# Substitutions in a minibinder against the thioesterase YigI

The starting design is a 93-residue minibinder that lays its first helix and two strands against a sheet and an adjoining loop of its target, the bacterial medium/long-chain acyl-CoA thioesterase YigI.

Target sequence: MSPDTDDKIRKSFAAQSMMQTLGATLASVSPGHVEIEAPILATSRQQHGFGHAGLTFAIGDSAAGYAALSVMPEGFEVLTTEMKINLLAPAKGESLIARGDVVKAGRRLVIVRADVFALEGGTETHIAMMTGTMMPVTRS

Starting binder sequence: GDDDEDGVVVIVDLFGGIMKPTIKDEEDLEELFEEFADAVKDLADLQKADLAVIVRLPDDDDGREFEVTADSLKDSAKDVVGLPSVIITIKPA

In silico complex, binder last:
């Protein structure tokens, strides 16, 4: 992956104030694969103390979106047209990691997936499976 | 020029997300249909679920909808050449 593409993704992530609010960090960036970690902060919990599904979605959506961006030509941005989430297990633990992957990169759409895991004491639990479609757009 | 009938306007409704891809010519239209057919197959496999693909033609008489397969979606490009528009809807079966 070119240094310019890596820099574009890291700059975009740093500018995303939602990621700052969630305490999220960009754990890995490579062509077609992006990982985002976030702690399960007290402010990110649902009423029973588990990570809120909104936390899960935010890092999964962003990981998949940056994975798509990492394989797009220079000058393109990405828009999510749809993203489905299946919640598989409670978000229990100290942190989450989202692993976003490109499934198929087309000229007009990029099919992505994201898998989100909860980390507790060195054990990962698969808490969400996400599928989605990203649309490459040129800057207007 | 008189170019108002050179290309069909394609609207894709993908699970409620609206896409209006640019189409330059008939070859581009065929490529678009192939790309979306492949996407339907990939999404169905990832979701372990059947998807409905519905092709809606303009209401120049009564309006017509056809439920098609991903494979037949690719072949449908030839059938919409010369129409003003087509709407392709992809949703859960």
């Amino acid at each position: 992956m070119s240094p310019d593409t890596d820099d574009k993704i890291r700059k975009s992530f740093a500018a995303q104030s939602m990621m700052q609010t969630l305490g999220a960090t960009l754990a890995s960036v490579s062509p077609g694969h992006v990982e985002i970690e976030a702690p399960i902060l007290a402010t990110s919990r649902q009423q029973h103390g588990f990570g809120h599904a909104g936390l899960t979605f935010a890092i999964g959506d962003s990981a998949a979106g940056y994975a798509a961006l990492s394989v797009m030509p220079e000058g393109f941005e990405v828009l999510t047209t749809e993203m489905k989430i299946n919640l598989l297990a409670p978000a229990k633990g100290e942190s989450l990691i989202a692993r976003g992957d490109v499934v198929k990169a087309g000229r007009r759409l990029v099919i992505v997936r994201a898998d989100v895991f909860a980390l507790e004491g060195g054990t990962e639990t698969h808490i969400a499976m996400m599928t989605g479609t990203m649309m490459p757009v040129t800057r207007s | 020029g008189d170019d108002d009938e050179d290309g069909v306007v394609v609207i894709v409704d993908l699970f409620g997300g609206i896409m209006k891809p640019t189409i330059k010519d008939e070859e581009d239209l065929e490529e678009l249909f192939e790309e979306f057919a492949d996407a339907v197959k990939d999404l169905a496999d990832l979701q372990k679920a059947d998807l409905a693909v519905i092709v809606r033609l303009p209401d120049d008489d009564d309006g017509r909808e056809f439920e098609v397969t991903a494979d037949s979606l690719k072949d449908s490009a030839k059938d919409v050449v010369g129409l003003p528009s087509v709407i392709i809807t992809i949703k859960p079966a």

Early in binder helix 1, Asp28, Glu31 and Glu35 meet the target loop from Gly106 to Leu109, which carries Arg107 and Arg108. Further along, binder Ala39, Leu43, Leu46 and Gln47 lie across the target's strands. Binder Leu14, Phe15 and Met19 cover a patch made of target Thr81, Glu82, Thr133 and Met135.

All structures and binding changes described here are computed predictions, not measurements. Each step makes one substitution in the baseline, the best design up to that point.

## 1. Gln47→Ile

The Gln47→Ile variant's predicted affinity sinks far below the baseline. In helix 1, the glutamine rests against target Lys84 and Thr131 and hydrogen-bonds to the threonine. Isoleucine cannot make that bond, which may be why the variant has no reliable docked position. Gln47 stays.

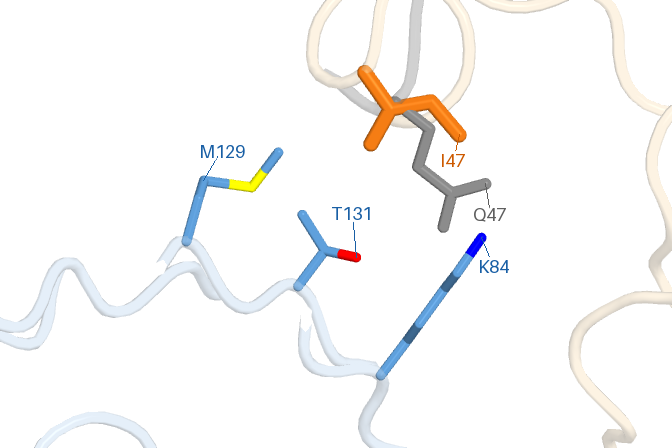
Gln47→Ile, with the old side chain in gray, the new one in orange, and target Lys84, Met129 and Thr131 in blue. These views use one predicted model apiece and draw its polar contacts as dashes; the text follows the consensus of the predictions, so the two can differ.

## 2. Ile23→Gly

Following Ile23→Gly, the binder is predicted to bind much more weakly. Ile23, in strand 2, only grazes target Arg108, yet the variant cannot be placed with confidence. Glycine favors strands poorly and may loosen the binder's own fold. Ile23 is retained.

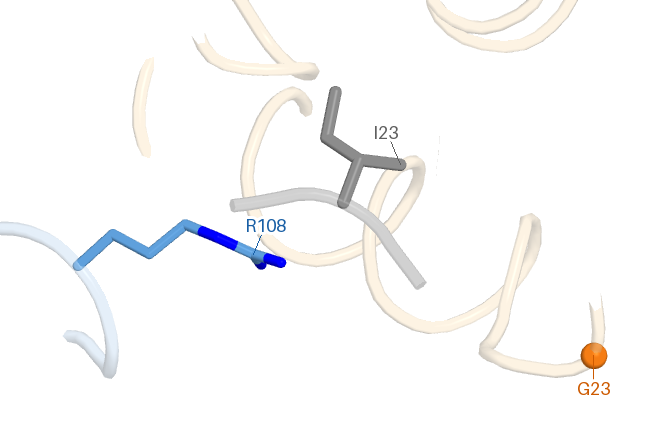
Ile23→Gly overlaid on the baseline pose, beside target Arg108.

## 3. Asp60→Glu

Modelled binding after Asp60→Glu is sharply reduced. This binder loop residue has no consistent contact with the target, so the interface does not explain why an extra methylene leaves the docking uncertain. The baseline keeps Asp60.

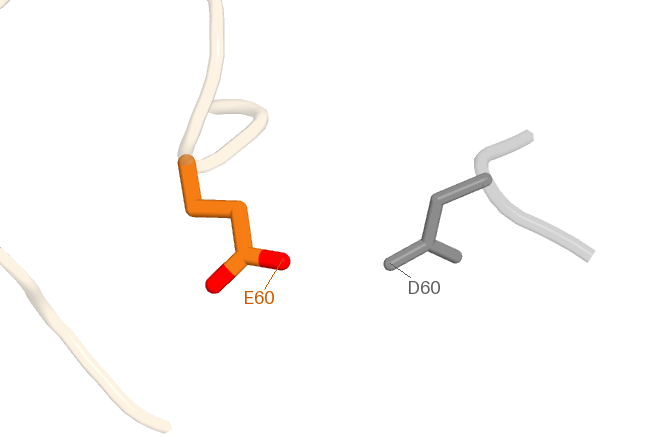
Asp60→Glu overlaid on the baseline pose, with no target residue near enough to draw.

## 4. Asp28→Ser

With Asp28→Ser, the binder underperforms the baseline by a wide predicted margin. The helix 1 aspartate forms salt bridges with target Arg107 and Arg108. Neutral serine cannot replace them, and no dependable complex emerges, suggesting that this charge pairing helps position the helix. Asp28 remains.

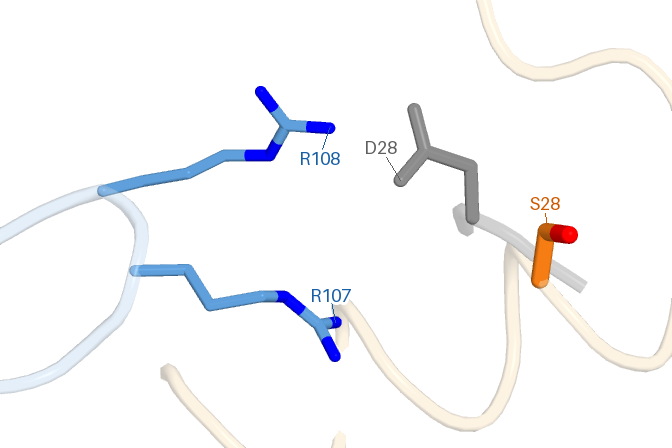
Asp28→Ser with target Arg107 and Arg108.

## 5. Glu35→Lys

Against the baseline, Glu35→Lys ranks far lower for predicted binding. The glutamate reaches from helix 1 to hydrogen-bond with the backbone of target Arg107, Arg108 and Leu109. Lysine cannot accept bonds from backbone amides and brings positive charge to a basic loop, either of which could explain the lack of a settled binding mode. Glu35 is kept.

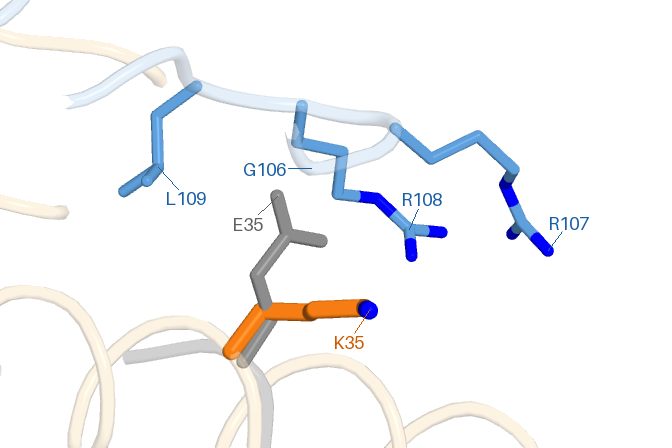
Glu35→Lys overlaid on the baseline pose, with target Gly106, Arg107, Arg108 and Leu109.

## 6. Leu32→Phe

The Leu32→Phe variant's computed affinity stays about level with the baseline. Both side chains lean from helix 1 onto target Arg108, so the ring appears to add little. Further along the helix, the salt bridge to target Lys104 passes from binder Asp38 to Asp42. The substitution is not carried forward.

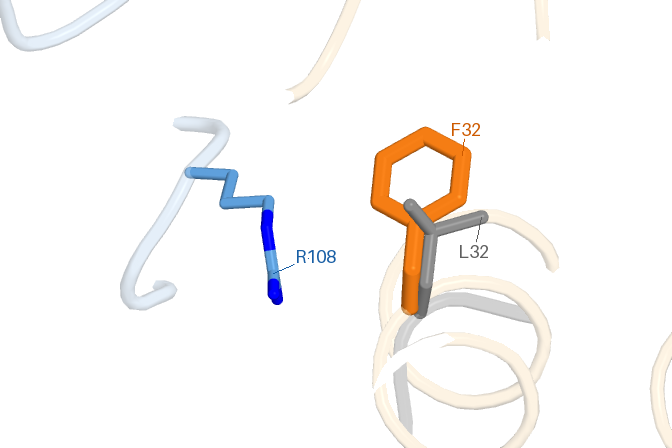
Leu32→Phe beside target Arg108.

## 7. Leu14→Arg

After Leu14→Arg, binding is expected to be far weaker. The strand 1 leucine lies against target Glu82 and Thr133. Arginine could in principle pair with that glutamate, but the variant finds no convincing placement. A long, charged side chain may fit poorly here, and Leu14 stays.

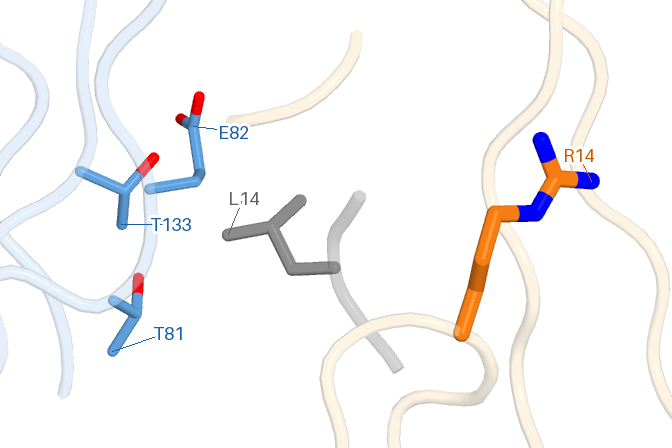
Leu14→Arg overlaid on the baseline pose, with target Thr81, Glu82 and Thr133.

## 8. Leu46→Tyr

Predicted binding after Leu46→Tyr is greatly reduced. This helix 1 leucine contacts target Val103 and Thr131, whereas the tyrosine variant has no well-defined position on the target. Its large, rigid ring may not fit between helix and sheet. Leu46 is retained.

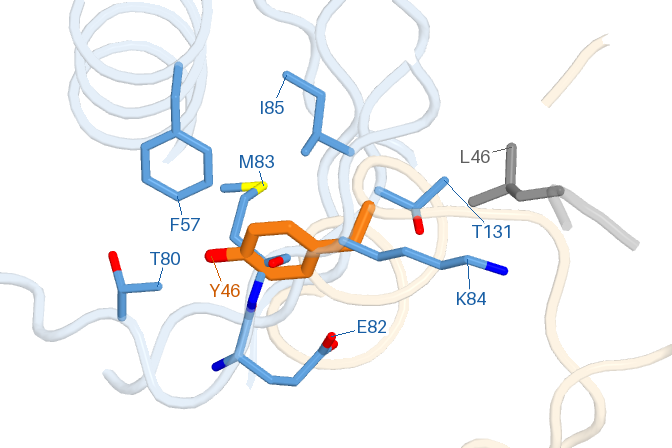
Leu46→Tyr overlaid on the baseline pose, with target residues including Glu82, Lys84 and Thr131.

## 9. Leu14→Ile

Carrying Leu14→Ile, the binder falls well short of the baseline in the prediction. Leucine's fit against target Glu82 and Thr133 gives way to uncertain docking. Isoleucine is just as large and nonpolar but branches nearer the backbone, so shape probably matters at this strand position. Leu14 again stays.

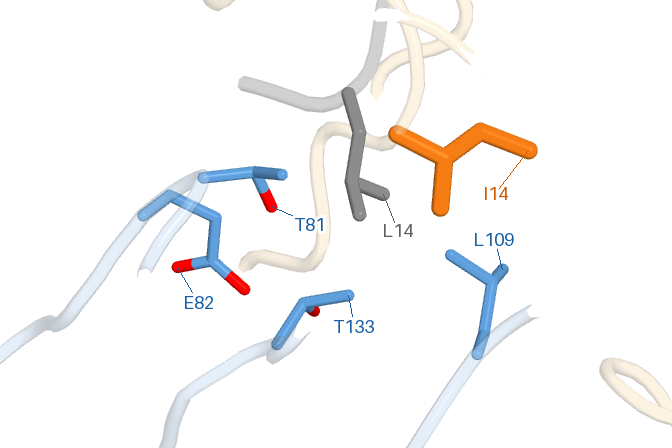
Leu14→Ile with target Thr81, Glu82, Leu109 and Thr133.

## 10. Asp42→Ile

Compared with the baseline, Asp42→Ile ranks higher for predicted binding. The helix 1 aspartate hardly reaches target Lys104, while isoleucine sits against both that residue and target Ile111. It probably extends the helix's hydrophobic face, since the stem of a lysine offers nonpolar surface too. This variant becomes the baseline.

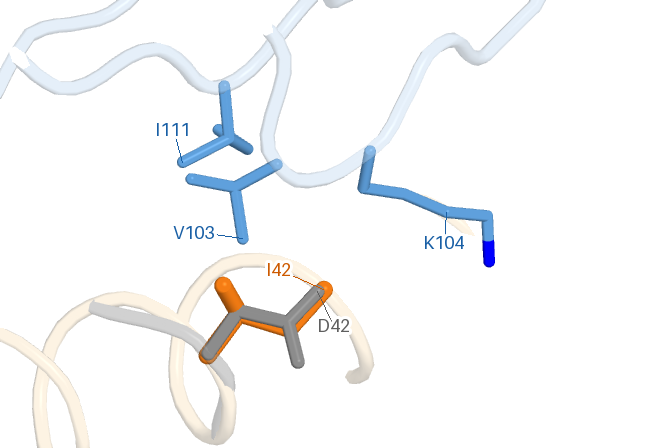
Asp42→Ile with target Val103, Lys104 and Ile111.

## 11. Glu35→Asp

The Glu35→Asp variant's predicted affinity roughly matches the baseline. The shorter acid keeps the hydrogen bonds to the backbone of target Arg107, Arg108 and Leu109, with some packing shifts elsewhere. Taken with the lysine result, this suggests that the carboxylate matters more than its reach. The baseline keeps Glu35.

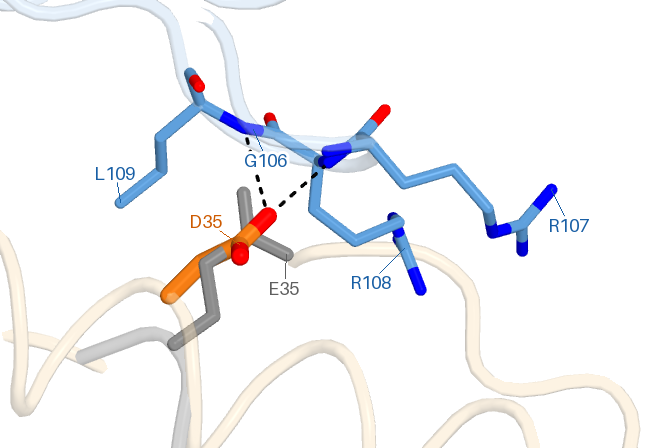
Glu35→Asp with target Gly106, Arg107, Arg108 and Leu109.

## 12. Phe36→Leu

Following Phe36→Leu, the binder is predicted to bind more strongly. This helix 1 position actually loses most of its contact with target Leu109. Meanwhile, binder Ala39 meets target Ile111, and binder Glu35 trades packing against target Leu109 for a salt bridge with target Arg108. The smaller side chain may let the helix seat better. Leu36 joins Ile42 in the baseline.

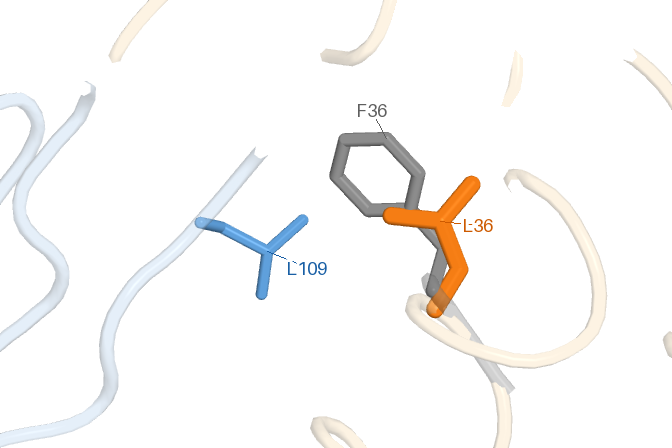
Phe36→Leu beside target Leu109.

## 13. Pro21→Phe

Computed binding after Pro21→Phe is improved. Proline in strand 2 only brushes target Arg108, whereas phenylalanine presses against both that arginine and target Met135. Binder Leu36 also closes onto target Leu109, although binder Glu35 loses its salt bridge and binder Gln47 its packing against target Thr131. The ring plausibly fills spare room, and removing proline may also help the strand. Phe21 is carried forward.

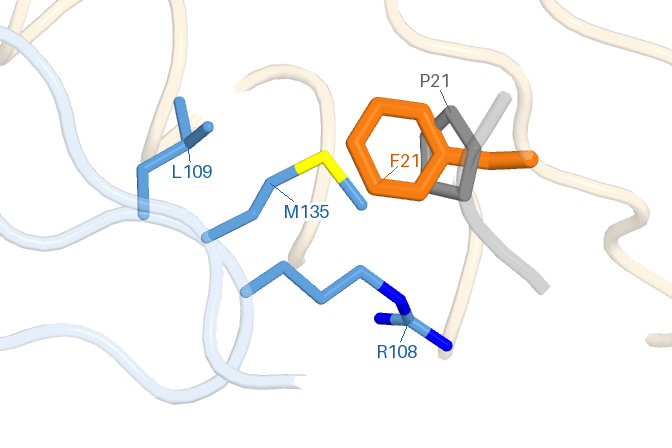
Pro21→Phe with target Arg108, Leu109 and Met135.

## 14. Phe15→His

With Phe15→His, the binder is predicted to underperform the baseline. From a binder loop, phenylalanine lies against target Glu82, which histidine scarcely reaches. The smaller, more polar ring seems to give up packing without gaining a polar bond. Phe15 remains.

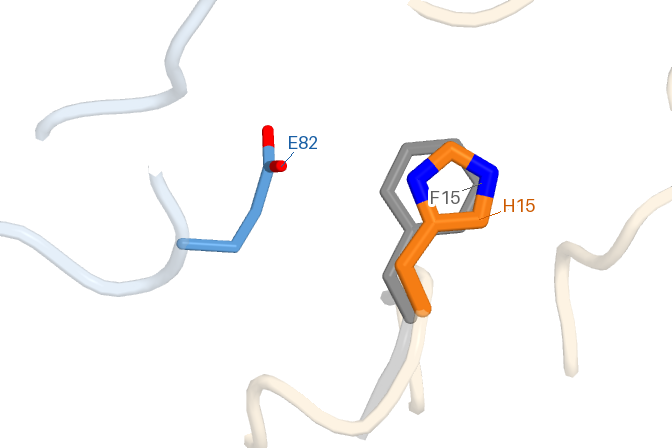
Phe15→His beside target Glu82.

## 15. Asp38→Glu

Set against the baseline, Asp38→Glu ranks about equally for modelled binding. Either acid forms a salt bridge from helix 1 to target Lys104. Glutamate adds some packing against the lysine, apparently to little effect. Asp38 is kept.

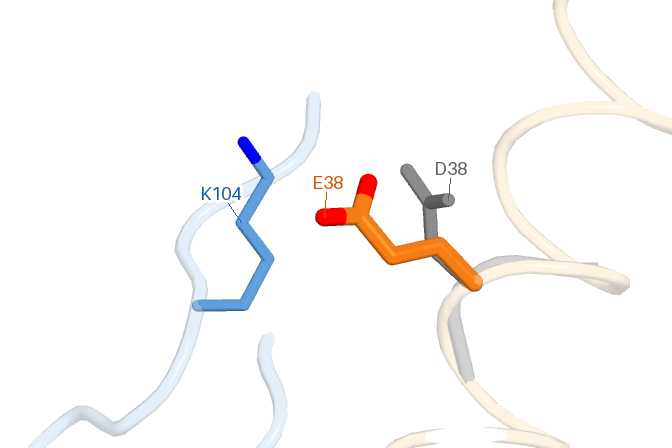
Asp38→Glu beside target Lys104.

## 16. Ile23→Tyr

The Ile23→Tyr variant's expected affinity stays near the baseline. Both residues only skim target Arg108. Binder Thr22 gains a backbone hydrogen bond to that arginine, while binder Leu46 loses touch with target Val103. Unlike glycine, tyrosine suits a strand, which fits a mainly structural role for this position. Ile23 stays.

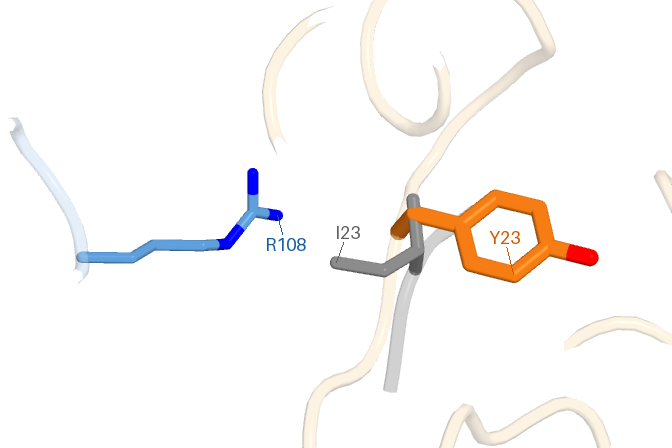
Ile23→Tyr beside target Arg108.

## 17. Leu14→Lys

After Leu14→Lys, the binder is predicted to bind more weakly. Lysine forms a salt bridge with target Glu82 and a hydrogen bond with target Thr133, in place of leucine's packing against both. These bonds may not repay the lost fit and the cost of partly burying a charge. Leu14 is retained.

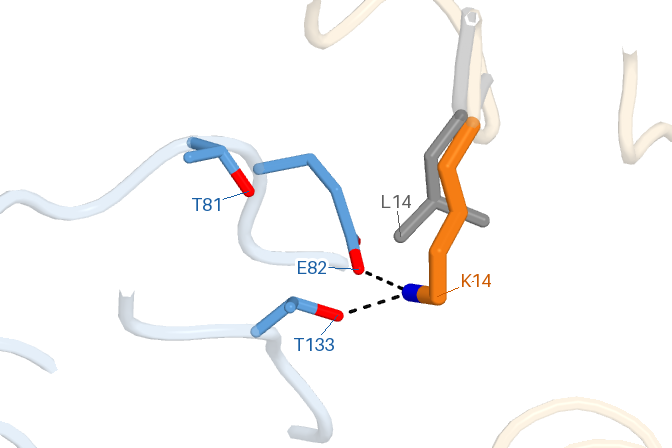
Leu14→Lys with target Thr81, Glu82 and Thr133.

## 18. Gln47→Tyr

Predicted binding after Gln47→Tyr is reduced. Tyrosine lies against target Lys84 and Thr131, but its hydrogen bond goes to target Glu82 instead of the threonine. Binder Ile42 and Leu46 lose contact with target Val103, as does binder Leu43 with target Ile111, so the ring may displace the helix. Neither replacement tried here preserves glutamine's hydrogen bond, and Gln47 stays.

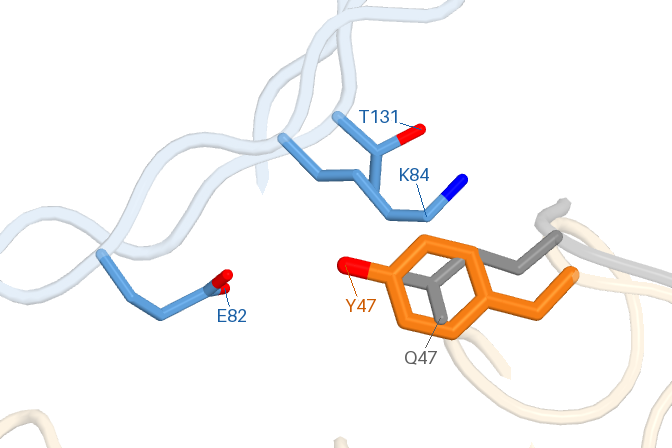
Gln47→Tyr with target Glu82, Lys84 and Thr131.

## 19. Leu43→Glu

With Leu43→Glu, the binder trails the baseline in computed binding. The helix 1 leucine covers target Ile111. Glutamate instead hydrogen-bonds to target Thr131 and comes close to the like charge of target Glu82. Repulsion and lost nonpolar contact probably outweigh the gains, which include a hydrogen bond from binder Gln47 to target Lys84. Leu43 is kept.

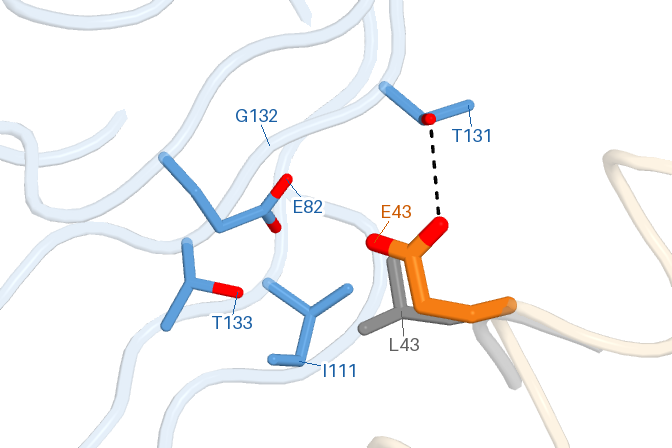
Leu43→Glu with target Glu82, Ile111, Thr131, Gly132 and Thr133.

## The resulting design

The best design overall is Pro21→Phe/Phe36→Leu/Asp42→Ile. It ranks far above the start for predicted binding, and its interface is modelled with confidence.

Final binder sequence: GDDDEDGVVVIVDLFGGIMKFTIKDEEDLEELFEELADAVKILADLQKADLAVIVRLPDDDDGREFEVTADSLKDSAKDVVGLPSVIITIKPA

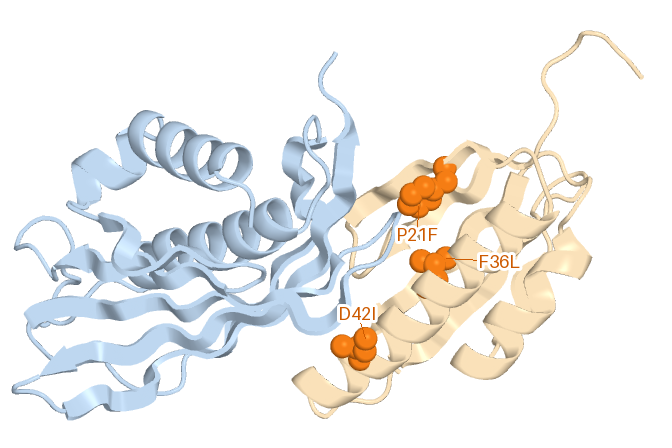
The whole final complex, with the target in pale blue, the binder in pale orange and the side chains that differ from the start as orange spheres.

## What YigI wants from a binder

At the target's Gly106 to Leu109 loop, the predictions favor acidic side chains. Binder Asp28 and Glu31 pair with the arginines, and either glutamate or aspartate at binder position 35 holds the loop's backbone. Either acid also serves at binder position 38, opposite target Lys104.

Over the sheet, they favor a mostly aliphatic helix face. Binder Leu36, Ala39, Ile42, Leu43 and Leu46 cover the surface around target Val103, Leu109 and Ile111, and binder Gln47 adds a hydrogen bond to target Thr131. Beside the helix, phenylalanine suits binder position 21, against target Arg108 and Met135. Target Glu82, despite its charge, is better served by the packing of binder Leu14 and Phe15 than by the polar replacements tried.

The predictions argue against removing the acid at binder position 28, reversing the charge at 35, or adding an acid at 43. They also disfavor tyrosine at 46, tyrosine or isoleucine at 47, and glycine at 23. Even conservative substitutions need checking, since both Leu14→Ile and Asp60→Glu carry large predicted losses.